Side-chain swaps in a minibinder against a bacterial RimJ/RimL acetyltransferase

The target was a bacterial protein N-acetyltransferase of the RimJ/RimL family.

Target sequence: MQIPPSSFTVNTGRCTIRSASVSDAATLAALRIAIDGETEFLDRAPGEGVITPEQFARLIEDDSQAPNHLFLVALVDGQMIGFLRCEGSPLRRLRHKVELGICLLQASCGLGIGRRLLQRAIEWADQAQIVKMSLSVLATNERAIALYQQLGFVREGVLRADKRLADGCYYDTIVMGRCGVIGRDSHD

Starting minibinder: MTAAERDAEYRRFLGFMLRLFRRYPDDPEKGLKQLVKAARVNGVDPEGLRVLEERFREEYEEYRRRRR

Here is the predicted structure of the unmutated complex.
């Protein structure tokens, strides 16, 4: 689904959040590789499972046509520094919920951009009558967990030994969810 | 690369340079690594990267002088 762009000031720059377009595909491919190389909080090791420009173009096209999908990009002064994707299911029993993923370049963290991306996705989900947003986060990513909690996500479970990192140790994944205003608990 | 093209690349990244100076005020090499990463992601070729590196170092020296 496509949504209107929004803009706000970050320090001395201008941040724009908008729906991805097919012309973003090459930049998104490069961006994903750079982000995966910065952190172990995501699943891909450097150079592993690279998503090609052609694959991103297909994802963008499919997300744009699906009412329960969203693909947002964040640009600061015209430079793409992050993205957020919500993926819904075609299955009738599961169409009420989406899985959320968010990625930012590390140097662009701490400017409120991640919060703004999440807030924009939450606004979309509530307006699109998406009952539930789900995400997975490495248990050691305390900053991200705190941000999700501030935005109404609650802890729903733990996937033990979900990921093995470069130190050879196994790490747990926290599953979190947010129910929207149309959720069962809101109709009193 | 023409002088106009160099100036356009500089203007595209000036705001980001200023944020990097504030984020890494005493570690300009870390700031430069982050500039190069973002520029590369956003399609800046090797010649453009050299221009941005030169401008970053020049702007950092000016930033340092103003802080004193």
């Amino acid at each position: 689904m496509q949504i209107p762009p929004s803009s706000f000031t970050v320090n001395t720059g201008r941040c724009t959040i908008r729906s991805a377009s097919v012309s973003d595909a090459a930049t998104l491919a490069a961006l994903r590789i750079a982000i995966d190389g910065e952190t172990e909080f995501l699943d891909r090791a450097p150079g592993e499972g690279v998503i090609t420009p052609e694959q991103f173009a297909r994802l963008i096209e499919d997300d744009s046509q699906a009412p329960n999908h969203l693909f947002l990009v964040a640009l600061v002064d015209g430079q793409m520094i992050g993205f957020l994707r919500c993926e819904g299911s075609p299955l009738r029993r599961l169409r009420h919920k989406v899985e959320l993923g968010i990625c930012l370049l590390q140097a662009s963290c701490g400017l409120g951009i991640g919060r703004r991306l999440l807030q924009r996705a939450i606004e979309w989900a509530d307006q699109a009558q998406i009952v539930k947003m789900s995400l997975s986060v490495l248990a050691t990513n305390e900053r991200a967990i705190a941000l999700y909690q501030q935005l109404g996500f609650v802890r729903e479970g733990v996937l033990r030994a979900d990921k093995r990192l470069a130190d050879g140790c196994y790490y747990d994944t926290i599953v979190m969810g947010r129910c929207g205003v149309i959720g069962r608990d809101s109709h009193d | 690369m023409t002088a106009a093209e160099r100036d356009a690349e500089y203007r595209r990244f000036l705001g980001f340079m200023l944020r990097l100076f504030r984020r890494y005020p005493d570690d300009p090499e870390k700031g430069l690594k982050q500039l190069v990463k973002a520029a590369r992601v956003n399609g800046v070729d090797p010649e453009g990267l050299r221009v941005l590196e030169e401008r970053f170092r020049e702007e950092y020296e000016e930033y340092r002088r103003r802080r004193r």

Every structure described here, and every gain, loss or tie, is a computed estimate rather than a measurement.

The first mutant changed binder Lys37 to Arg. In the starting design, which served as the baseline, this helix 2 lysine lay against target Ala34 and Glu38 and formed a salt bridge with the glutamate. The mutant underperformed in silico. It could not be placed reliably on the target, so its contacts were unknown. Arginine keeps the positive charge, which suggested that size or shape mattered here in a way that charge could not make up for.

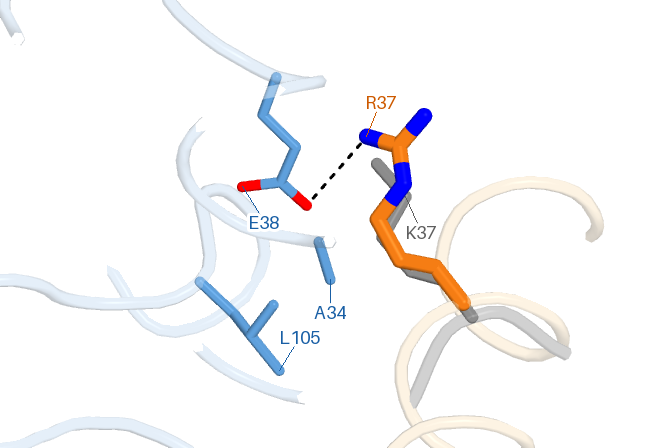
Binder Lys37 to Arg beside target Ala34, Glu38 and Leu105, with the old side chain in gray, the new one in orange and target residues in blue. In every panel, a dashed line is a polar contact in that particular model; some don't hold up in repeat predictions, and the text doesn't count them.

Binder Gln34, also on helix 2, rested against target Ala107. Changing Gln34 to Arg was predicted to be very harmful, and the position of the binder became uncertain. A long, positively charged side chain may have been hard to accommodate against this target loop.

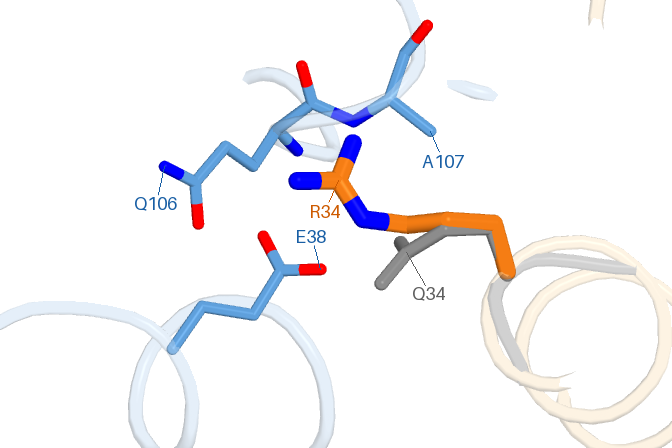
Binder Gln34 to Arg, overlaid on the baseline pose, with target Glu38, Gln106 and Ala107.

The next mutant combined Phe13 to Thr on binder helix 1 with Asn42 to Gln on helix 2. Both original residues contacted target Gln79, and Asn42 also hydrogen-bonded to the backbone of target Met80. The modelled interaction got much weaker, and no trustworthy pose emerged. Threonine offers far less surface than an aromatic ring, and the extra methylene of glutamine could have misaligned the backbone hydrogen bond. Either swap, or both, might have been responsible.

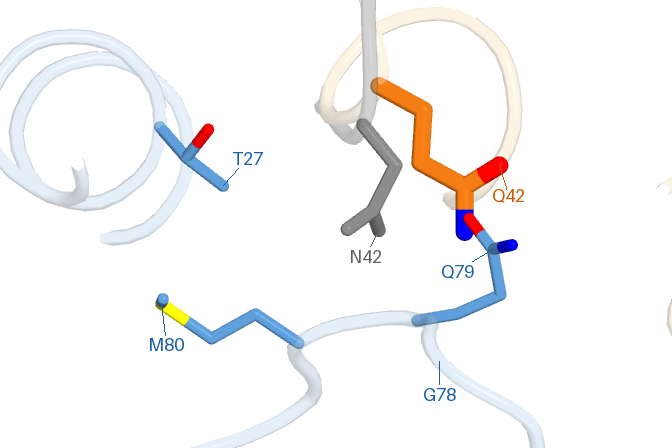
Binder Asn42 to Gln, superimposed on the baseline pose, near target Thr27, Gly78, Gln79 and Met80.

Binder Val41 to Ala was tried together with Glu47 to Ala. Val41 sat on helix 2 against target Ala30 and Leu31, while Glu47 on helix 3 had no lasting contact with the target. This mutant was a far poorer predicted binder, again without a dependable pose. Lost hydrophobic packing at position 41 was the more obvious explanation, although the two swaps were not separated.

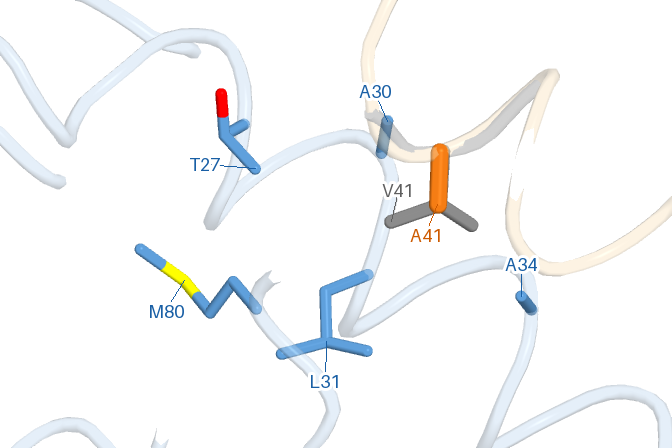
Binder Val41 to Ala, placed on the baseline pose, among target Thr27, Ala30, Leu31, Ala34 and Met80.

On helix 2, binder Ala38 only grazed target Leu105. The swap of Ala38 to Val was expected to enhance affinity greatly, and this mutant became the baseline. The valine made light contact with target Gln79, Ile81, Leu105 and Ala107. None of these contacts was close, but its additional methyl groups probably filled a largely hydrophobic space that alanine had left open.

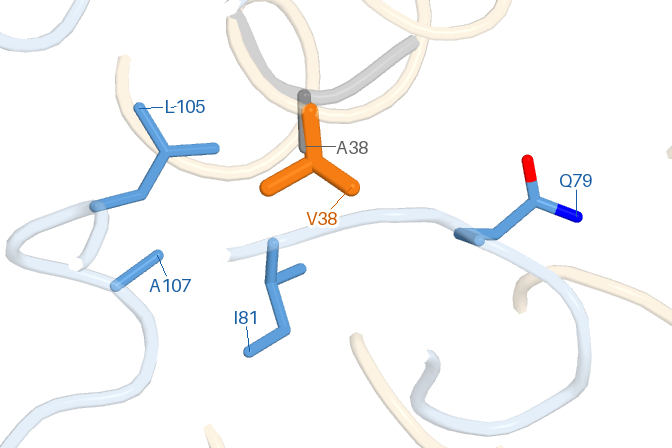
Binder Ala38 to Val with target Gln79, Ile81, Leu105 and Ala107.

In that baseline, binder Arg23 on helix 1 hydrogen-bonded to the backbone of target Gln106, Ala107 and Cys109. Arg23 to Lys was predicted to be harmless but brought no gain, so the baseline stayed. The lysine kept only the bond to Gln106, and binder Gln34 no longer rested on target Ala107. The wider hydrogen-bond network of the arginine appeared to be dispensable.

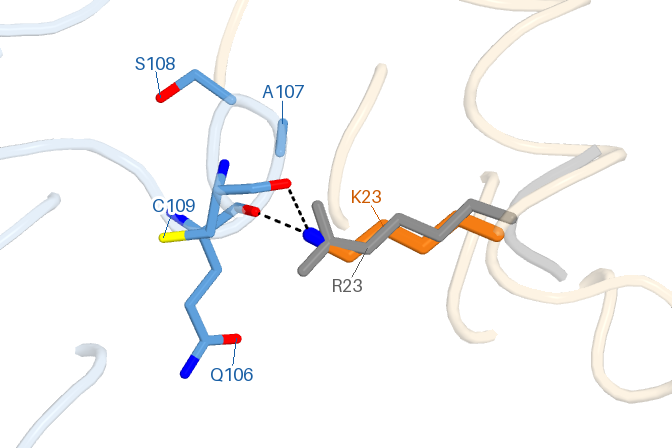
Binder Arg23 to Lys alongside target Gln106, Ala107, Ser108 and Cys109.

Two binder swaps followed, Gly15 to Ala and Gln34 to Leu. Gly15, on helix 1, brushed target Thr12 and Asp77, and Gln34 lay on target Ala107 and hydrogen-bonded to its backbone. The modelled interaction was about as strong as before, and neither swap was kept. Ala15 lightly touched target Val10 through Gly13, Val76 and Asp77, while Leu34 contacted target Gln106 and Ala107. Binder Phe16 gained packing with target Leu111. Binder Arg19 traded its salt bridge with target Asp77 for contact with Gly110 and a hydrogen bond to the Cys109 backbone, and binder Arg23 lost its bond to target Gln106. The new contacts may simply have offset the lost ones.

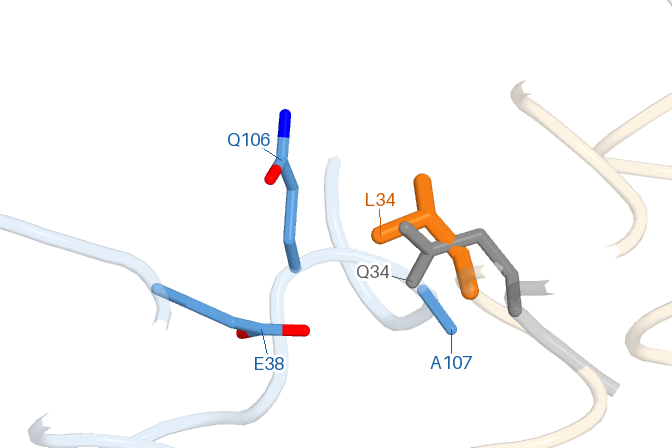
Binder Gln34 to Leu next to target Glu38, Gln106 and Ala107.

Binder Arg23 to Lys was then paired with Lys37 to Ile. Arg23 still bonded to the target backbone at Gln106, Ala107 and Cys109, and Lys37 touched target Ala34, Glu38 and Leu105, with its salt bridge to Glu38. The pair outperformed the baseline in silico, and both swaps were carried forward. Lys23 bonded to the backbone of target Gln106 and Cys109, and Ile37 nestled against target Glu38 and Leu105 with no salt bridge. Elsewhere, binder Arg12 and Gln34 gained hydrogen bonds to target Gln79 and Gln106, respectively, and binder Leu20 met target Ala107. Since Lys23 alone had been neutral, the isoleucine probably supplied the gain. Taken with the earlier arginine result, this suggested that position 37 favored compact hydrophobic packing over a long, charged side chain.

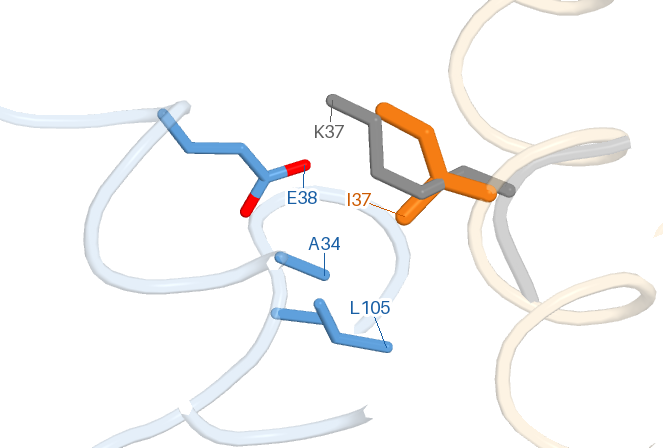
Binder Lys37 to Ile with target Ala34, Glu38 and Leu105.

Binder Gln34 now packed against target Gln106 and Ala107, hydrogen-bonding to the former and to the backbone of the latter. Gln34 to Glu was expected to leave affinity essentially unchanged and was not adopted. Glutamate retained the packing but neither hydrogen bond, and binder Leu20 lost touch with target Ala107. With leucine also tolerated and arginine not, a medium-sized side chain seemed to matter more here than the hydrogen bonds.

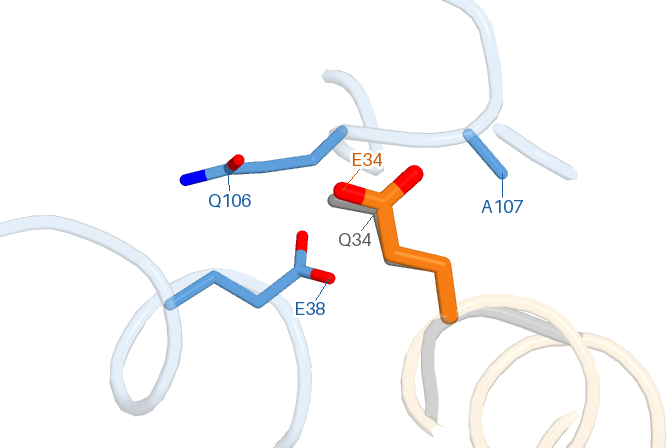
Binder Gln34 to Glu near target Glu38, Gln106 and Ala107.

Another mutant carried Phe13 to Tyr and Arg22 to Glu, both on binder helix 1. Phe13 leaned on target Gln79, and Arg22 only skimmed target Asn11 and Thr12. It was neither a better nor a poorer predicted binder, and the baseline was retained. Tyr13 preserved the packing and added a hydrogen bond to target Gln79, while binder Arg12 lost its bond to that residue. Glu22 made no stable contact. One hydrogen bond may have replaced another while the ring went on doing the same job.

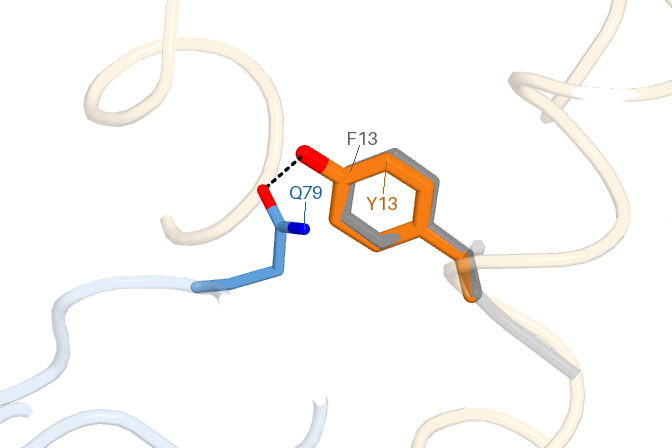
Binder Phe13 to Tyr against target Gln79.

Next came binder Phe16 to Ile with Lys23 to Trp. The Phe16 ring on helix 1 covered target Val76, Gln79 and Ile81, and Lys23 bonded to the backbone of target Gln106 and Cys109. The combination underperformed badly in silico. Ile16 reached only Val76, and Trp23 lay on target Gly110 without the backbone bonds. Binder Arg19 also lost its salt bridge to target Asp77. New packing of binder Leu18 on target Thr12 and binder Val38 on target Leu105 did not compensate. Both reduced coverage of the target strands and lost polar contacts were plausible causes.

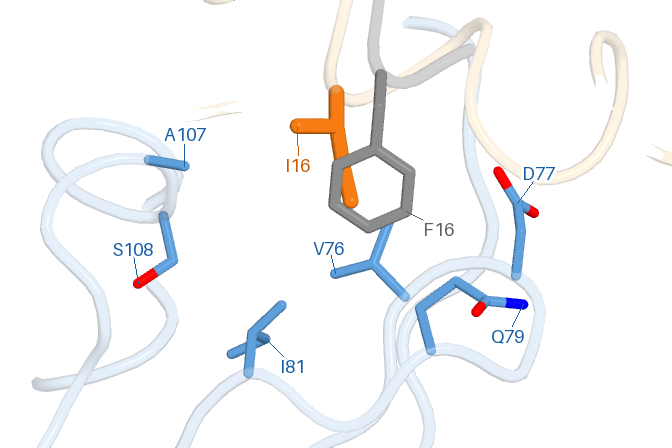
Binder Phe16 to Ile with target Val76, Asp77, Gln79, Ile81, Ala107 and Ser108.

Binder Gly15 to Pro and Leu20 to Ile were made together on helix 1. The glycine had been in faint contact with target Asp77, and the leucine sat against target Ala107. These swaps were expected to reduce affinity sharply. Pro15 pressed on Asp77, but Ile20 had no persistent target contact. The hydrogen bond from binder Arg12 to target Gln79 disappeared, as did the packing of binder Val38 on target Ile81. Proline lacks the backbone NH that a helix needs and may have distorted this one, though the isoleucine could also have contributed.

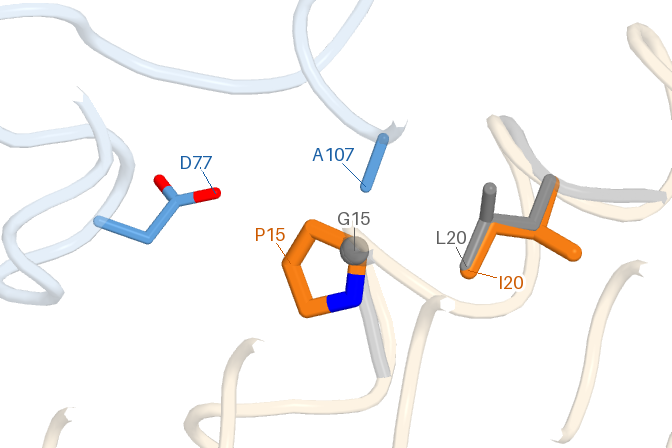
Binder Gly15 to Pro and Leu20 to Ile, shown with target Asp77 and Ala107.

In the same helix, binder Phe13 to Glu was combined with Arg19 to Pro. Phe13 contacted target Gln79, while Arg19 lay along target Asn11 and Leu111 and formed the salt bridge with Asp77. The modelled interaction became far weaker. Glu13 merely brushed target Val76, Asp77 and Gln79, and Pro19 held no contact. Binder Arg12 and Phe16 lost their interactions with target Gln79, and target Leu105 packed with binder Val38 instead of Ile37. Likely causes included the missing ring, a negative charge near Asp77, the lost salt bridge and a proline within the helix, but they could not be told apart.

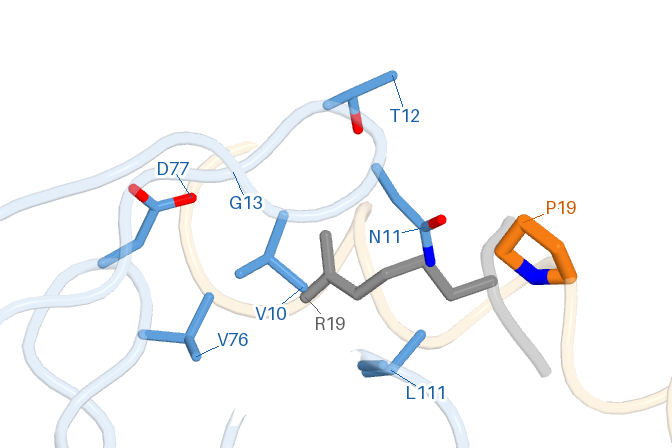
Binder Arg19 to Pro among target Val10, Asn11, Thr12, Gly13, Val76, Asp77 and Leu111.

Binder Arg19 to Lys was tested with Leu20 to Ile. In the baseline, Arg19 engaged target Asn11, Asp77 and Leu111, and Leu20 touched target Ala107. The pair was predicted to be harmful and was dropped. Lys19 stayed on Leu111 but bonded to the Ala107 backbone in place of the Asp77 salt bridge, and Ile20 again failed to hold the target. Binder Asn42 gained packing with target Met80, whereas binder Ile37 and Val38 slipped off target Leu105 and Ile81. Lysine may have been less suited to bridging to Asp77, and isoleucine, which branches nearer the backbone, may have lacked the reach of leucine. Neither was tested alone.

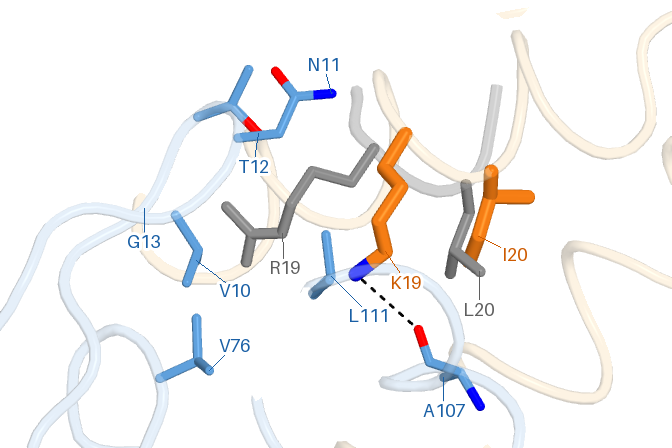
Binder Arg19 to Lys and Leu20 to Ile with target Val10, Asn11, Thr12, Gly13, Val76, Ala107 and Leu111.

Binder Asp45 to Glu, in a loop, was paired with Arg50 to Ala, on helix 3. Neither original residue was in regular contact with the target. The mutant was a better predicted binder and became the baseline. The new residues also stayed clear of the target, and the only change noted was the loss of the hydrogen bond from binder Arg12 to target Gln79. The contacts did not explain the gain.

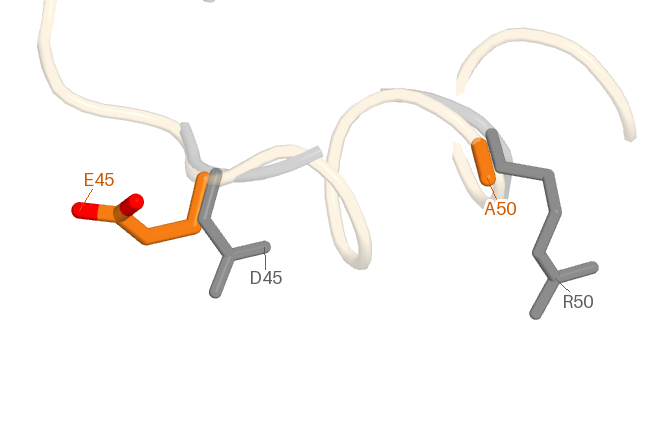
Binder Asp45 to Glu and Arg50 to Ala, with no target residue near enough to be drawn.

This was the best design overall, carrying Arg23 to Lys, Lys37 to Ile, Ala38 to Val, Asp45 to Glu and Arg50 to Ala. It far outperformed the starting design in silico, and its interface was modelled with confidence.

Final minibinder: MTAAERDAEYRRFLGFMLRLFRKYPDDPEKGLKQLVIVARVNGVEPEGLAVLEERFREEYEEYRRRRR

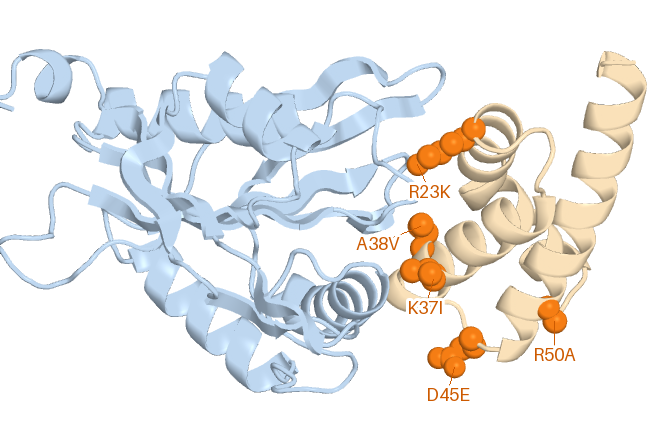
The whole final complex, with the target in pale blue, the binder in pale orange and the side chains that differ from the start as orange spheres.

Overall, the predictions favored a hydrophobic face on binder helix 2, with Val38 against target Ile81, Ile37 against target Glu38 and Leu105, and Val41 against target Ala30 and Leu31. On helix 1 they favored Phe or Tyr at position 13 by target Gln79, Phe16 across target Val76, Gln79 and Ile81, and Leu20 on target Ala107. The preferred polar contacts were binder Arg19 to target Asp77, binder Asn42 to the target Met80 backbone, and Lys or Arg at binder position 23 to the target backbone around Gln106 and Cys109. Binder position 34 accepted Gln, Glu or Leu.

The predictions argued against arginine at binder positions 34 and 37. They also disfavored mutants with proline in helix 1, smaller side chains at 13, 16 or 41, Lys19, Ile20, Trp23 or Gln42. Those swaps were only tested in pairs, so their individual costs, and the case for the residues they replaced, remained less certain.